User: The target is a nuclear transport factor 2 family protein from the Terrabacteria group.

Target sequence: MAEHPNATAYRRTAAAFRAGDLAAIEELIEEDVVWHIPGTNRWAGDLRGREAVAAFLAGLIGTGFWLTEHDVFGNDEHVCALSVVGIHQPDLEVETRVVNVFHFRGGRQSERWFFPESLALWDQILGAPPSEQA

Starting nanobody, numbered sequentially: QVQLQESGGGLEQPGGSLRLSCATSGVNFTIKLMGWYRQAPGKQRELVATFFSNGYIIYADFVEGRFTISRDNAKNTVYLQMNGLRPEDTAVYYCHALIFLRRTGVHTMYWGQGTQVTVSS

This is the structural model for those sequences.
């Protein structure tokens, strides 16, 4: 019934991202975190370390990237977030569903996988050029 | 091995200018972003400016239009033009770059050793 604390922690990071508060996100991510970015876009591969993850997120803020959560649930070790991600630019407006899976350790993210419904749309979203807006 | 080398620091008077540069060396890598952090004595390291490979640029609020980050056509060197220097700009300035290593598929942040900028009163 009640949401697991790790799922709540993820929701806080998602809200912090929307607010541009990367420091708040970093407090909930392990120093040695790994994010696995799928596809063939400019970010594809592994992001190793909190600083690499923060740089990736900072890079998305400037592109018109957005995300919303349909549902978030988890336990002591894992969180799953059922999300939609998209990009809003004058010449590019697309979105795709993404399932996110996290490992948590001591209340912080230690690892993250993204499972987009469409890799083609995911690649367009992450490959978007700079925008005039943040 | 990937290495970052800063240069251009020094002593300057208030209102003066300095130009920092940072070159990245190594093989089989792609730079995703480059930029500058600074750390004053007794303070935490803070972002100054970042140049993303897709052309996006971020400046910290305290820059207030005084500093300009730019990239060389060589693609492996970034500059920070610092104008209107103030005593509170005194700090060690660190170049950083998010580097993608083609061989491993991993993005990792690399840091230079730092260059001292001192603005006297």

Reply: All structures and effects here come from prediction, and real binding may differ.

User: The first candidate is L98V. The binder's Leu98, in CDR3, rests against the target's Trp43 and Ala52. Does the binder attach better afterward?

Reply: No, it is predicted to attach far less well, with no reliable placement on the target. Valine is shorter and branches nearer the backbone, so it may not fill the same space.

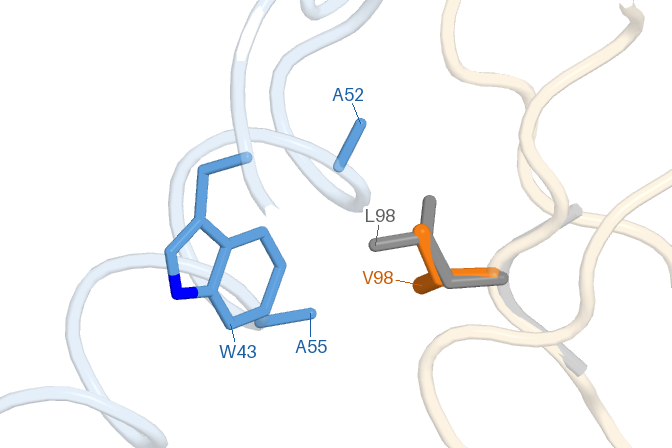
L98V laid onto the earlier pose, with the old side chain gray, the new one orange, and target residues Trp43, Ala52 and Ala55 blue. The close-ups each come from a single predicted structure, whose polar contacts are dashed; the description keeps to bonds found in a majority of the models.

User: Phe100, in CDR3, only grazes the target's Ala44. How would F100P change the interaction?

Reply: It is expected to weaken it greatly, leaving no dependable binding position. Proline removes the aromatic ring and restricts the backbone, and either change could alter the loop's shape.

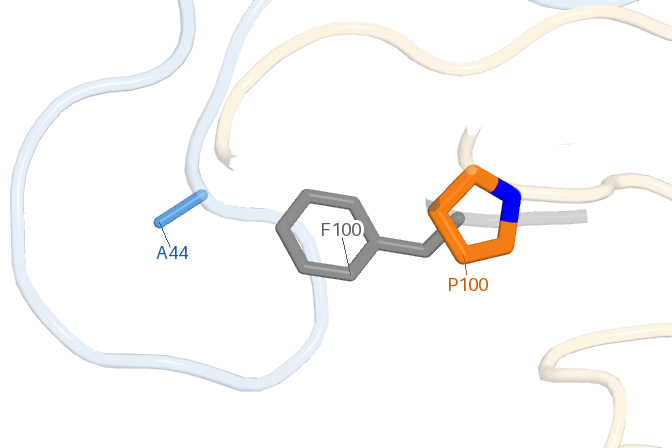
F100P beside the target's Ala44.

User: His107, in CDR3, lies against the target's Trp43, Gly45 and Leu47. Its backbone hydrogen-bonds with those of the target's Asp46 and Arg48, and its side chain also bonds to the Asp46 backbone. Does H107Y disrupt association?

Reply: Yes, predicted association is severely disrupted, and the placement becomes uncertain. Tyrosine's larger ring probably cannot reproduce histidine's hydrogen bond, and may push the paired backbones apart.

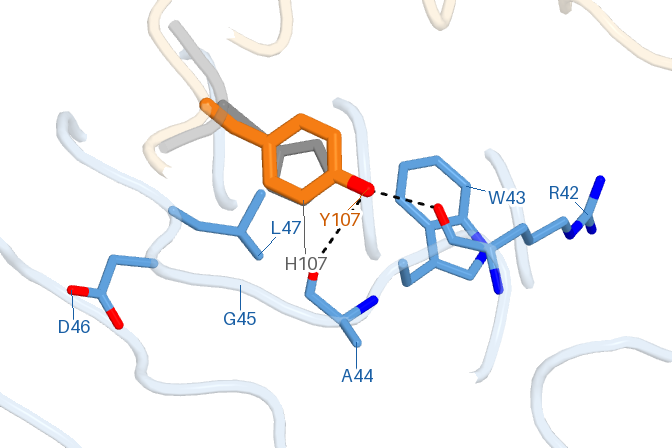
H107Y with the target's stretch from Arg42 to Leu47.

User: Estimate whether F100W, enlarging the ring that brushes the target's Ala44, improves, impairs or maintains binding.

Reply: It likely impairs it badly, as no convincing complex is predicted. An aromatic ring alone does not seem to be enough here.

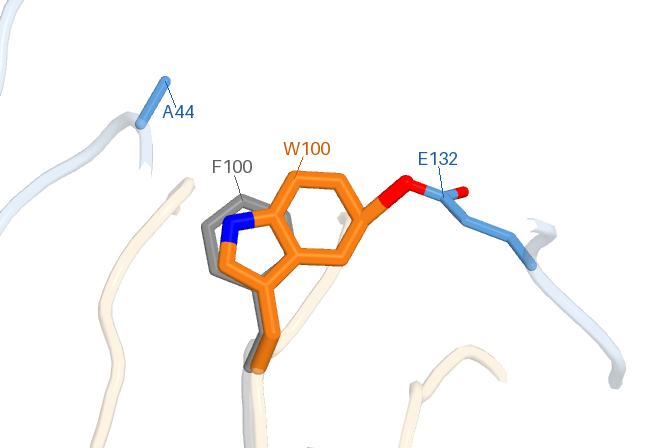
F100W with the target's Ala44 and Glu132.

User: Does L98F, replacing the leucine against the target's Trp43 and Ala52, make this a weaker binder?

Reply: Yes, a much weaker one in prediction, with no settled position. Both a smaller and a larger hydrophobic residue fare poorly, which suggests a space closely matched to leucine.

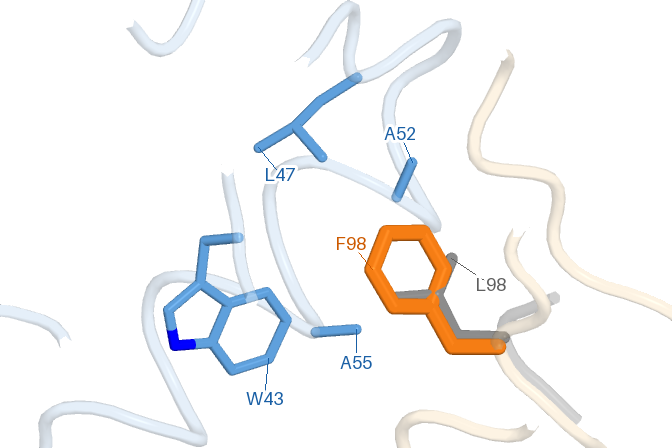
L98F with the target's Trp43, Leu47, Ala52 and Ala55.

User: F100K puts a positive charge where phenylalanine skims the target's Ala44. Does the binder attach better?

Reply: No, its modelled attachment is far poorer and cannot be located reliably. Lysine's flexible chain may lack a shape the loop depends on.

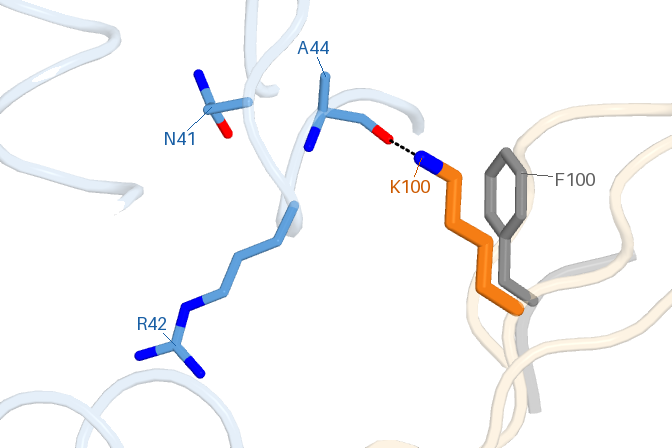
F100K with the target's Asn41, Arg42 and Ala44.

User: How would F100L, keeping a hydrophobic side chain next to the target's Ala44, change the interaction?

Reply: It would weaken it sharply, according to a prediction that again finds no trustworthy arrangement. So light a contact does not explain four poor substitutions. Phenylalanine may support CDR3 itself, or the starting complex may be easily upset.

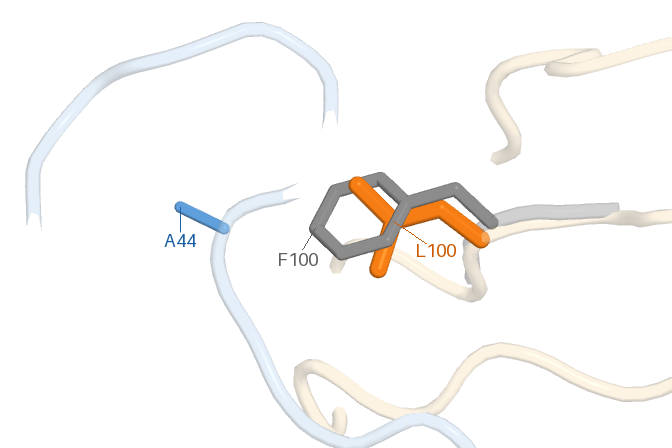
F100L beside the target's Ala44.

User: Tyr56, in CDR2, lightly touches the target's Ala58, Gly59, Gly62 and Pro130. Does Y56F disrupt association?

Reply: Yes, the computed disruption is large, leaving no clear binding position. Only a hydroxyl is removed, so that group may matter, though these faint contacts do not show how. The starting design remains the incumbent.

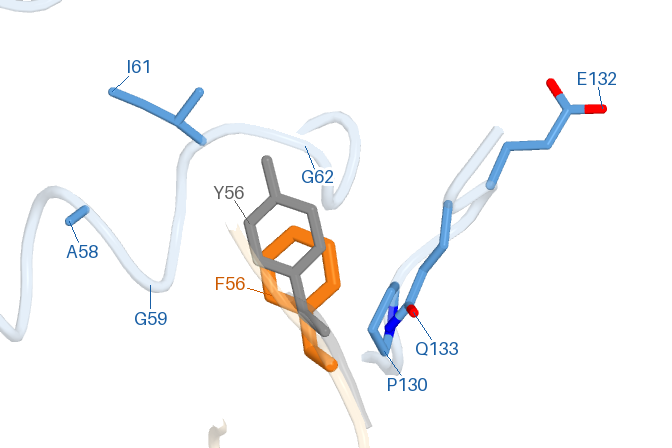
Y56F with nearby target residues, including Ala58, Gly59, Gly62 and Pro130.

User: Ser53, in CDR2, has no consistent contact with the target. Estimate whether S53D improves, impairs or maintains binding.

Reply: It likely improves it, by prediction, and this candidate becomes the incumbent. Asp53 forms a salt bridge with the target's Arg42. The binder's Lys32 now rests on the target's Trp43 and also sits close to Arg42, a like charge. The new negative charge plausibly holds the arginine while offsetting that repulsion.

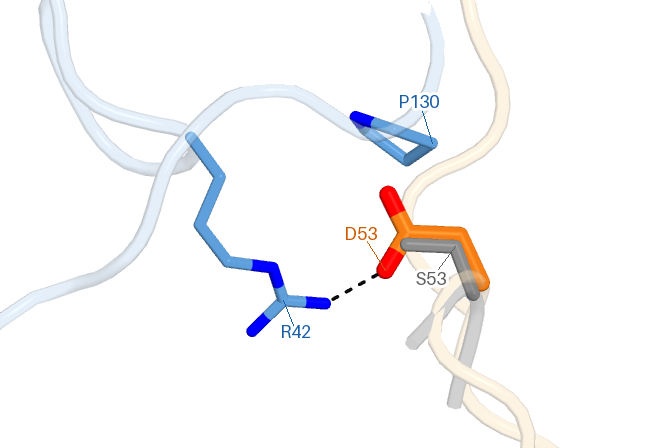
S53D with the target's Arg42 and Pro130.

User: Next door in the binder, Asn54 leans on the target's Arg42. Does adding N54E make the incumbent a weaker binder?

Reply: Yes, it is predicted to be weaker, so the edit is dropped. Glu54 keeps that contact and gains a salt bridge to Arg42, while the binder's Tyr56 settles against the target's Pro130. These gains do not explain the decline. Perhaps a second acid beside Asp53 brings more repulsion than benefit.

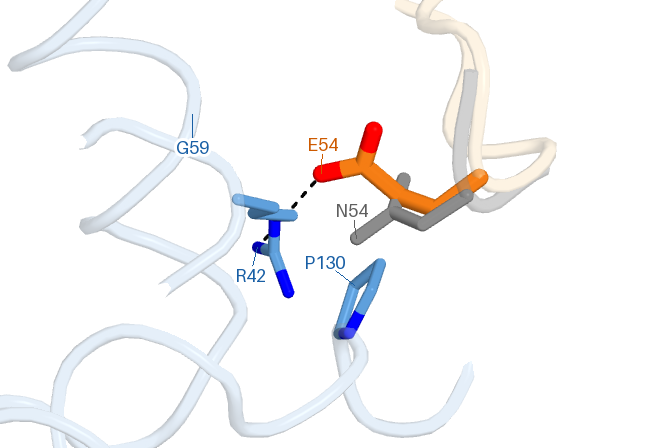
N54E with the target's Arg42, Gly59 and Pro130.

User: Leu101, in CDR3, makes no lasting contact with the target. After L101D, does the binder attach better?

Reply: Yes, it is expected to attach better, and the new incumbent carries S53D and L101D. Asp101 has no lasting contact either. Elsewhere, the binder's Phe52 meets the target's Trp43 as Lys32 leaves it, and the binder's Tyr56 lies against the target's Gly59 and Pro130. The benefit appears indirect, perhaps through loop shape or overall charge.

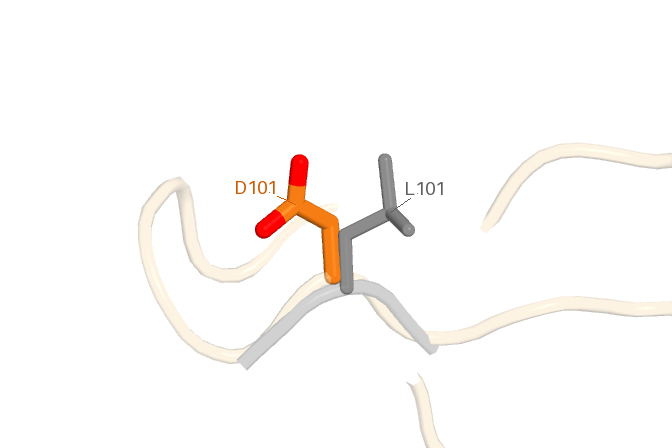
L101D, with no target residue close enough to be drawn.

User: How would D53Q, replacing the aspartate salt-bridged to the target's Arg42, change the interaction?

Reply: It would weaken the modelled interaction, so Asp53 stays. Gln53 finds no stable partner. The binder's Asn54 loses contact with Arg42, Lys32 is no longer close to it, and Tyr56 comes off the target's Gly59. Neutral serine and glutamine both trail aspartate, which points to the charge as the useful feature.

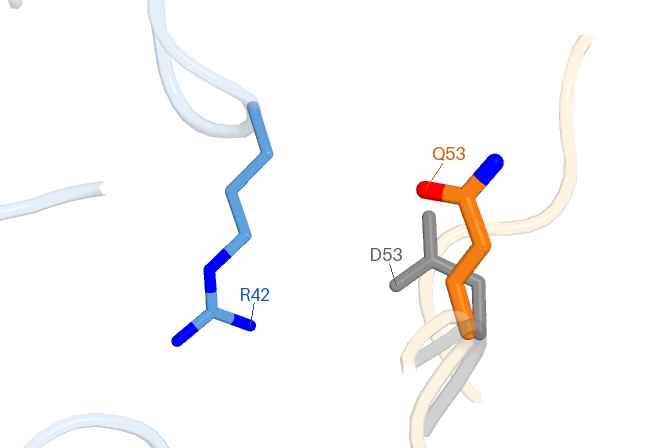
D53Q with the target's Arg42.

User: Lys32, in CDR1, hydrogen-bonds to the backbone of the target's Arg42 while sitting near its positive charge. Does K32R disrupt association?

Reply: No, predicted association is essentially unaffected, and the incumbent stands. Arg32 keeps the backbone bond, and the close approach of like charges disappears without evident benefit. Either long hydrogen-bond donor seems to serve.

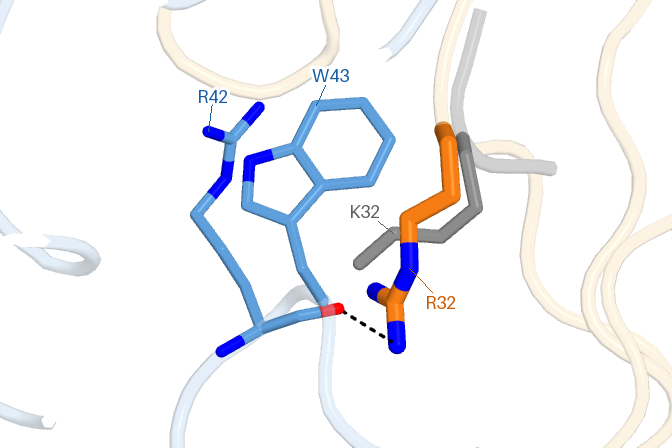
K32R with the target's Arg42 and Trp43.

User: Phe52, in CDR2, sits against the target's Trp43, Ala58 and Gly59. Estimate whether F52L improves, impairs or maintains binding.

Reply: It likely impairs it, judging by the prediction. Leu52 only skims the target's Arg42 and Gly59. The binder's Tyr56 loses the target's Gly59 and Pro130, although His107 gains contact with the target's Gly45. Alanine and glycine leave a shallow helix surface, which a broad ring probably covers better than leucine can.

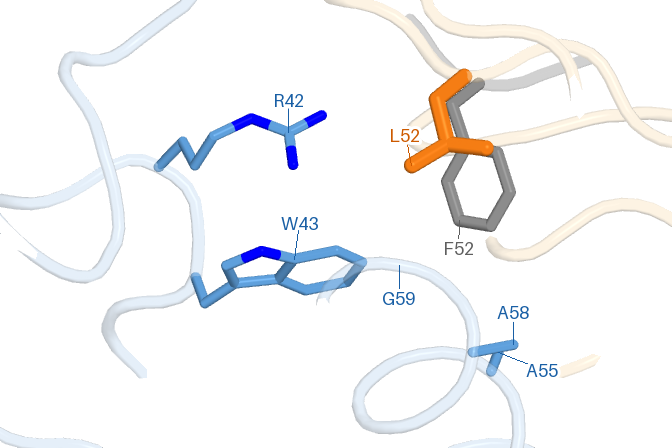
F52L with the target's Arg42, Trp43, Ala55, Ala58 and Gly59.

User: Leu33, in CDR1, rests on the target's Ala55. Does L33V make this a weaker binder?

Reply: Not weaker, just about equivalent in prediction, so the incumbent keeps Leu33. Val33 only brushes the target's Trp43 and Ala55, suggesting that this spot tolerates a smaller nonpolar side chain.

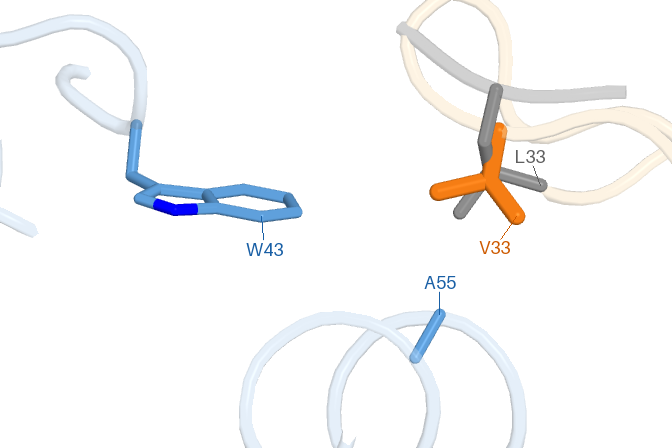
L33V with the target's Trp43 and Ala55.

User: L98F comes up again, now alongside S53D and L101D, with Leu98 still against the target's Trp43 and Ala52. Does the binder attach better?

Reply: No, it is computed to attach far less well, with no credible placement. The same result in two backgrounds supports the idea that the ring does not fit here.

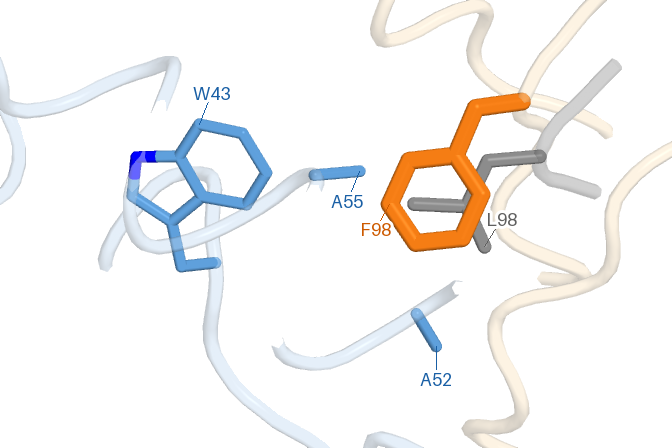
L98F with the target's Trp43, Ala52 and Ala55.

User: How would L33D, replacing the leucine on the target's Ala55 with an acid, change the interaction?

Reply: It is predicted to weaken it greatly. Asp33 hardly reaches Ala55, and the binder's Leu98 and His107 both lose the target's Trp43. His107 picks up the target's Gly45, and Tyr56 touches the target's Ile61 and hydrogen-bonds to its backbone, but these do not compensate. Since valine is tolerated, the likely problem is a charge in a nonpolar patch.

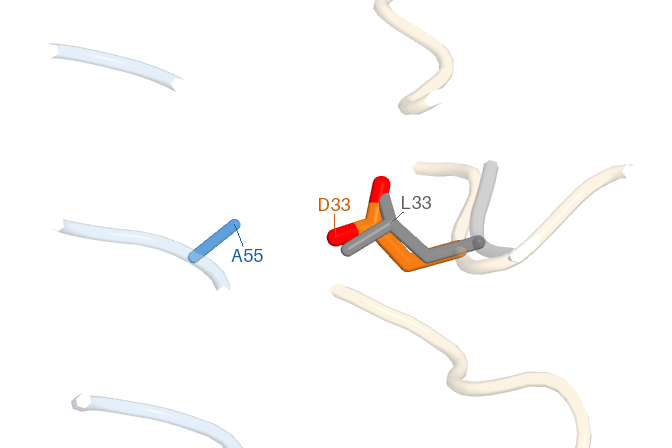
L33D beside the target's Ala55.

User: Met109, in CDR3, lies along the target's Glu51. Does M109R disrupt association?

Reply: Yes, association is expected to suffer heavily, and no reliable complex emerges. An arginine near a glutamate does not guarantee a salt bridge. Methionine may suit the nonpolar part of that side chain, and arginine might disturb the hydrogen bond from the binder's Trp111 to Glu51.

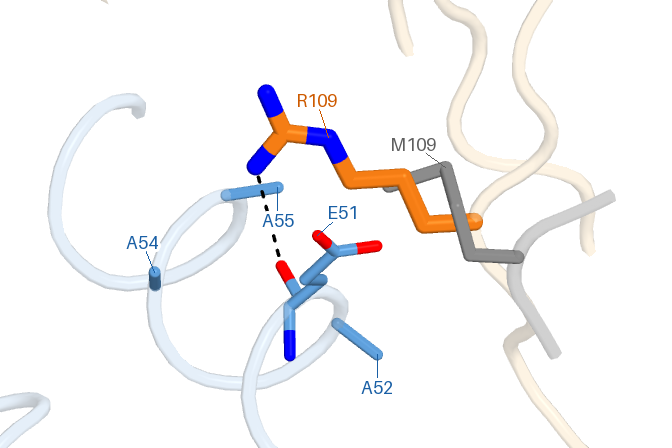
M109R with the target's Glu51, Ala52, Ala54 and Ala55.

User: Which design is best overall?

Reply: The incumbent with S53D and L101D. It is predicted to bind far better than the start, with a confidently modelled interface.

Final sequence: QVQLQESGGGLEQPGGSLRLSCATSGVNFTIKLMGWYRQAPGKQRELVATFFDNGYIIYADFVEGRFTISRDNAKNTVYLQMNGLRPEDTAVYYCHALIFDRRTGVHTMYWGQGTQVTVSS

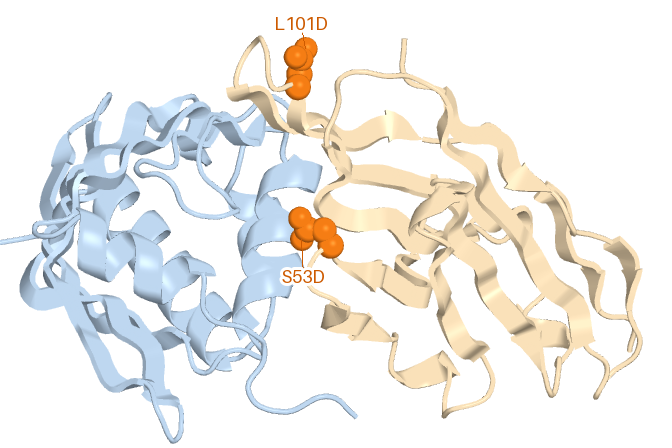
The whole final complex, with the target pale blue, the binder pale orange and the side chains that differ from the start as orange spheres.

User: What does this target want from a binder?

Reply: The predictions favor a close nonpolar fit around the target's Trp43 and the helix face bearing Ala52, Ala55, Ala58 and Gly59. On the binder, that means leucine at 98, phenylalanine at 52 and a nonpolar residue at 33, either leucine or valine.

They also favor CDR3 pairing with the target's strand at Asp46 and Arg48, through the backbones of Gly105 and His107, with histidine kept at 107. The binder's Met109 and framework Trp111 cover the target's Glu51. The binder's Tyr56 is worth keeping too, as in the final design it hydrogen-bonds to the backbone of the target's Gly62.

The target's Arg42 is best met by aspartate at binder position 53, neutral asparagine at 54, and lysine or arginine at 32 to bond with its backbone. With little or no direct contact, phenylalanine at 100 and aspartate at 101 are also preferred, for less certain reasons.

The predictions argue against resizing Leu98, enlarging His107, shrinking Phe52, replacing Phe100 or removing the Tyr56 hydroxyl. They also discourage aspartate at 33, and adding a charge at 54 or 109 merely because the target has an opposite one nearby.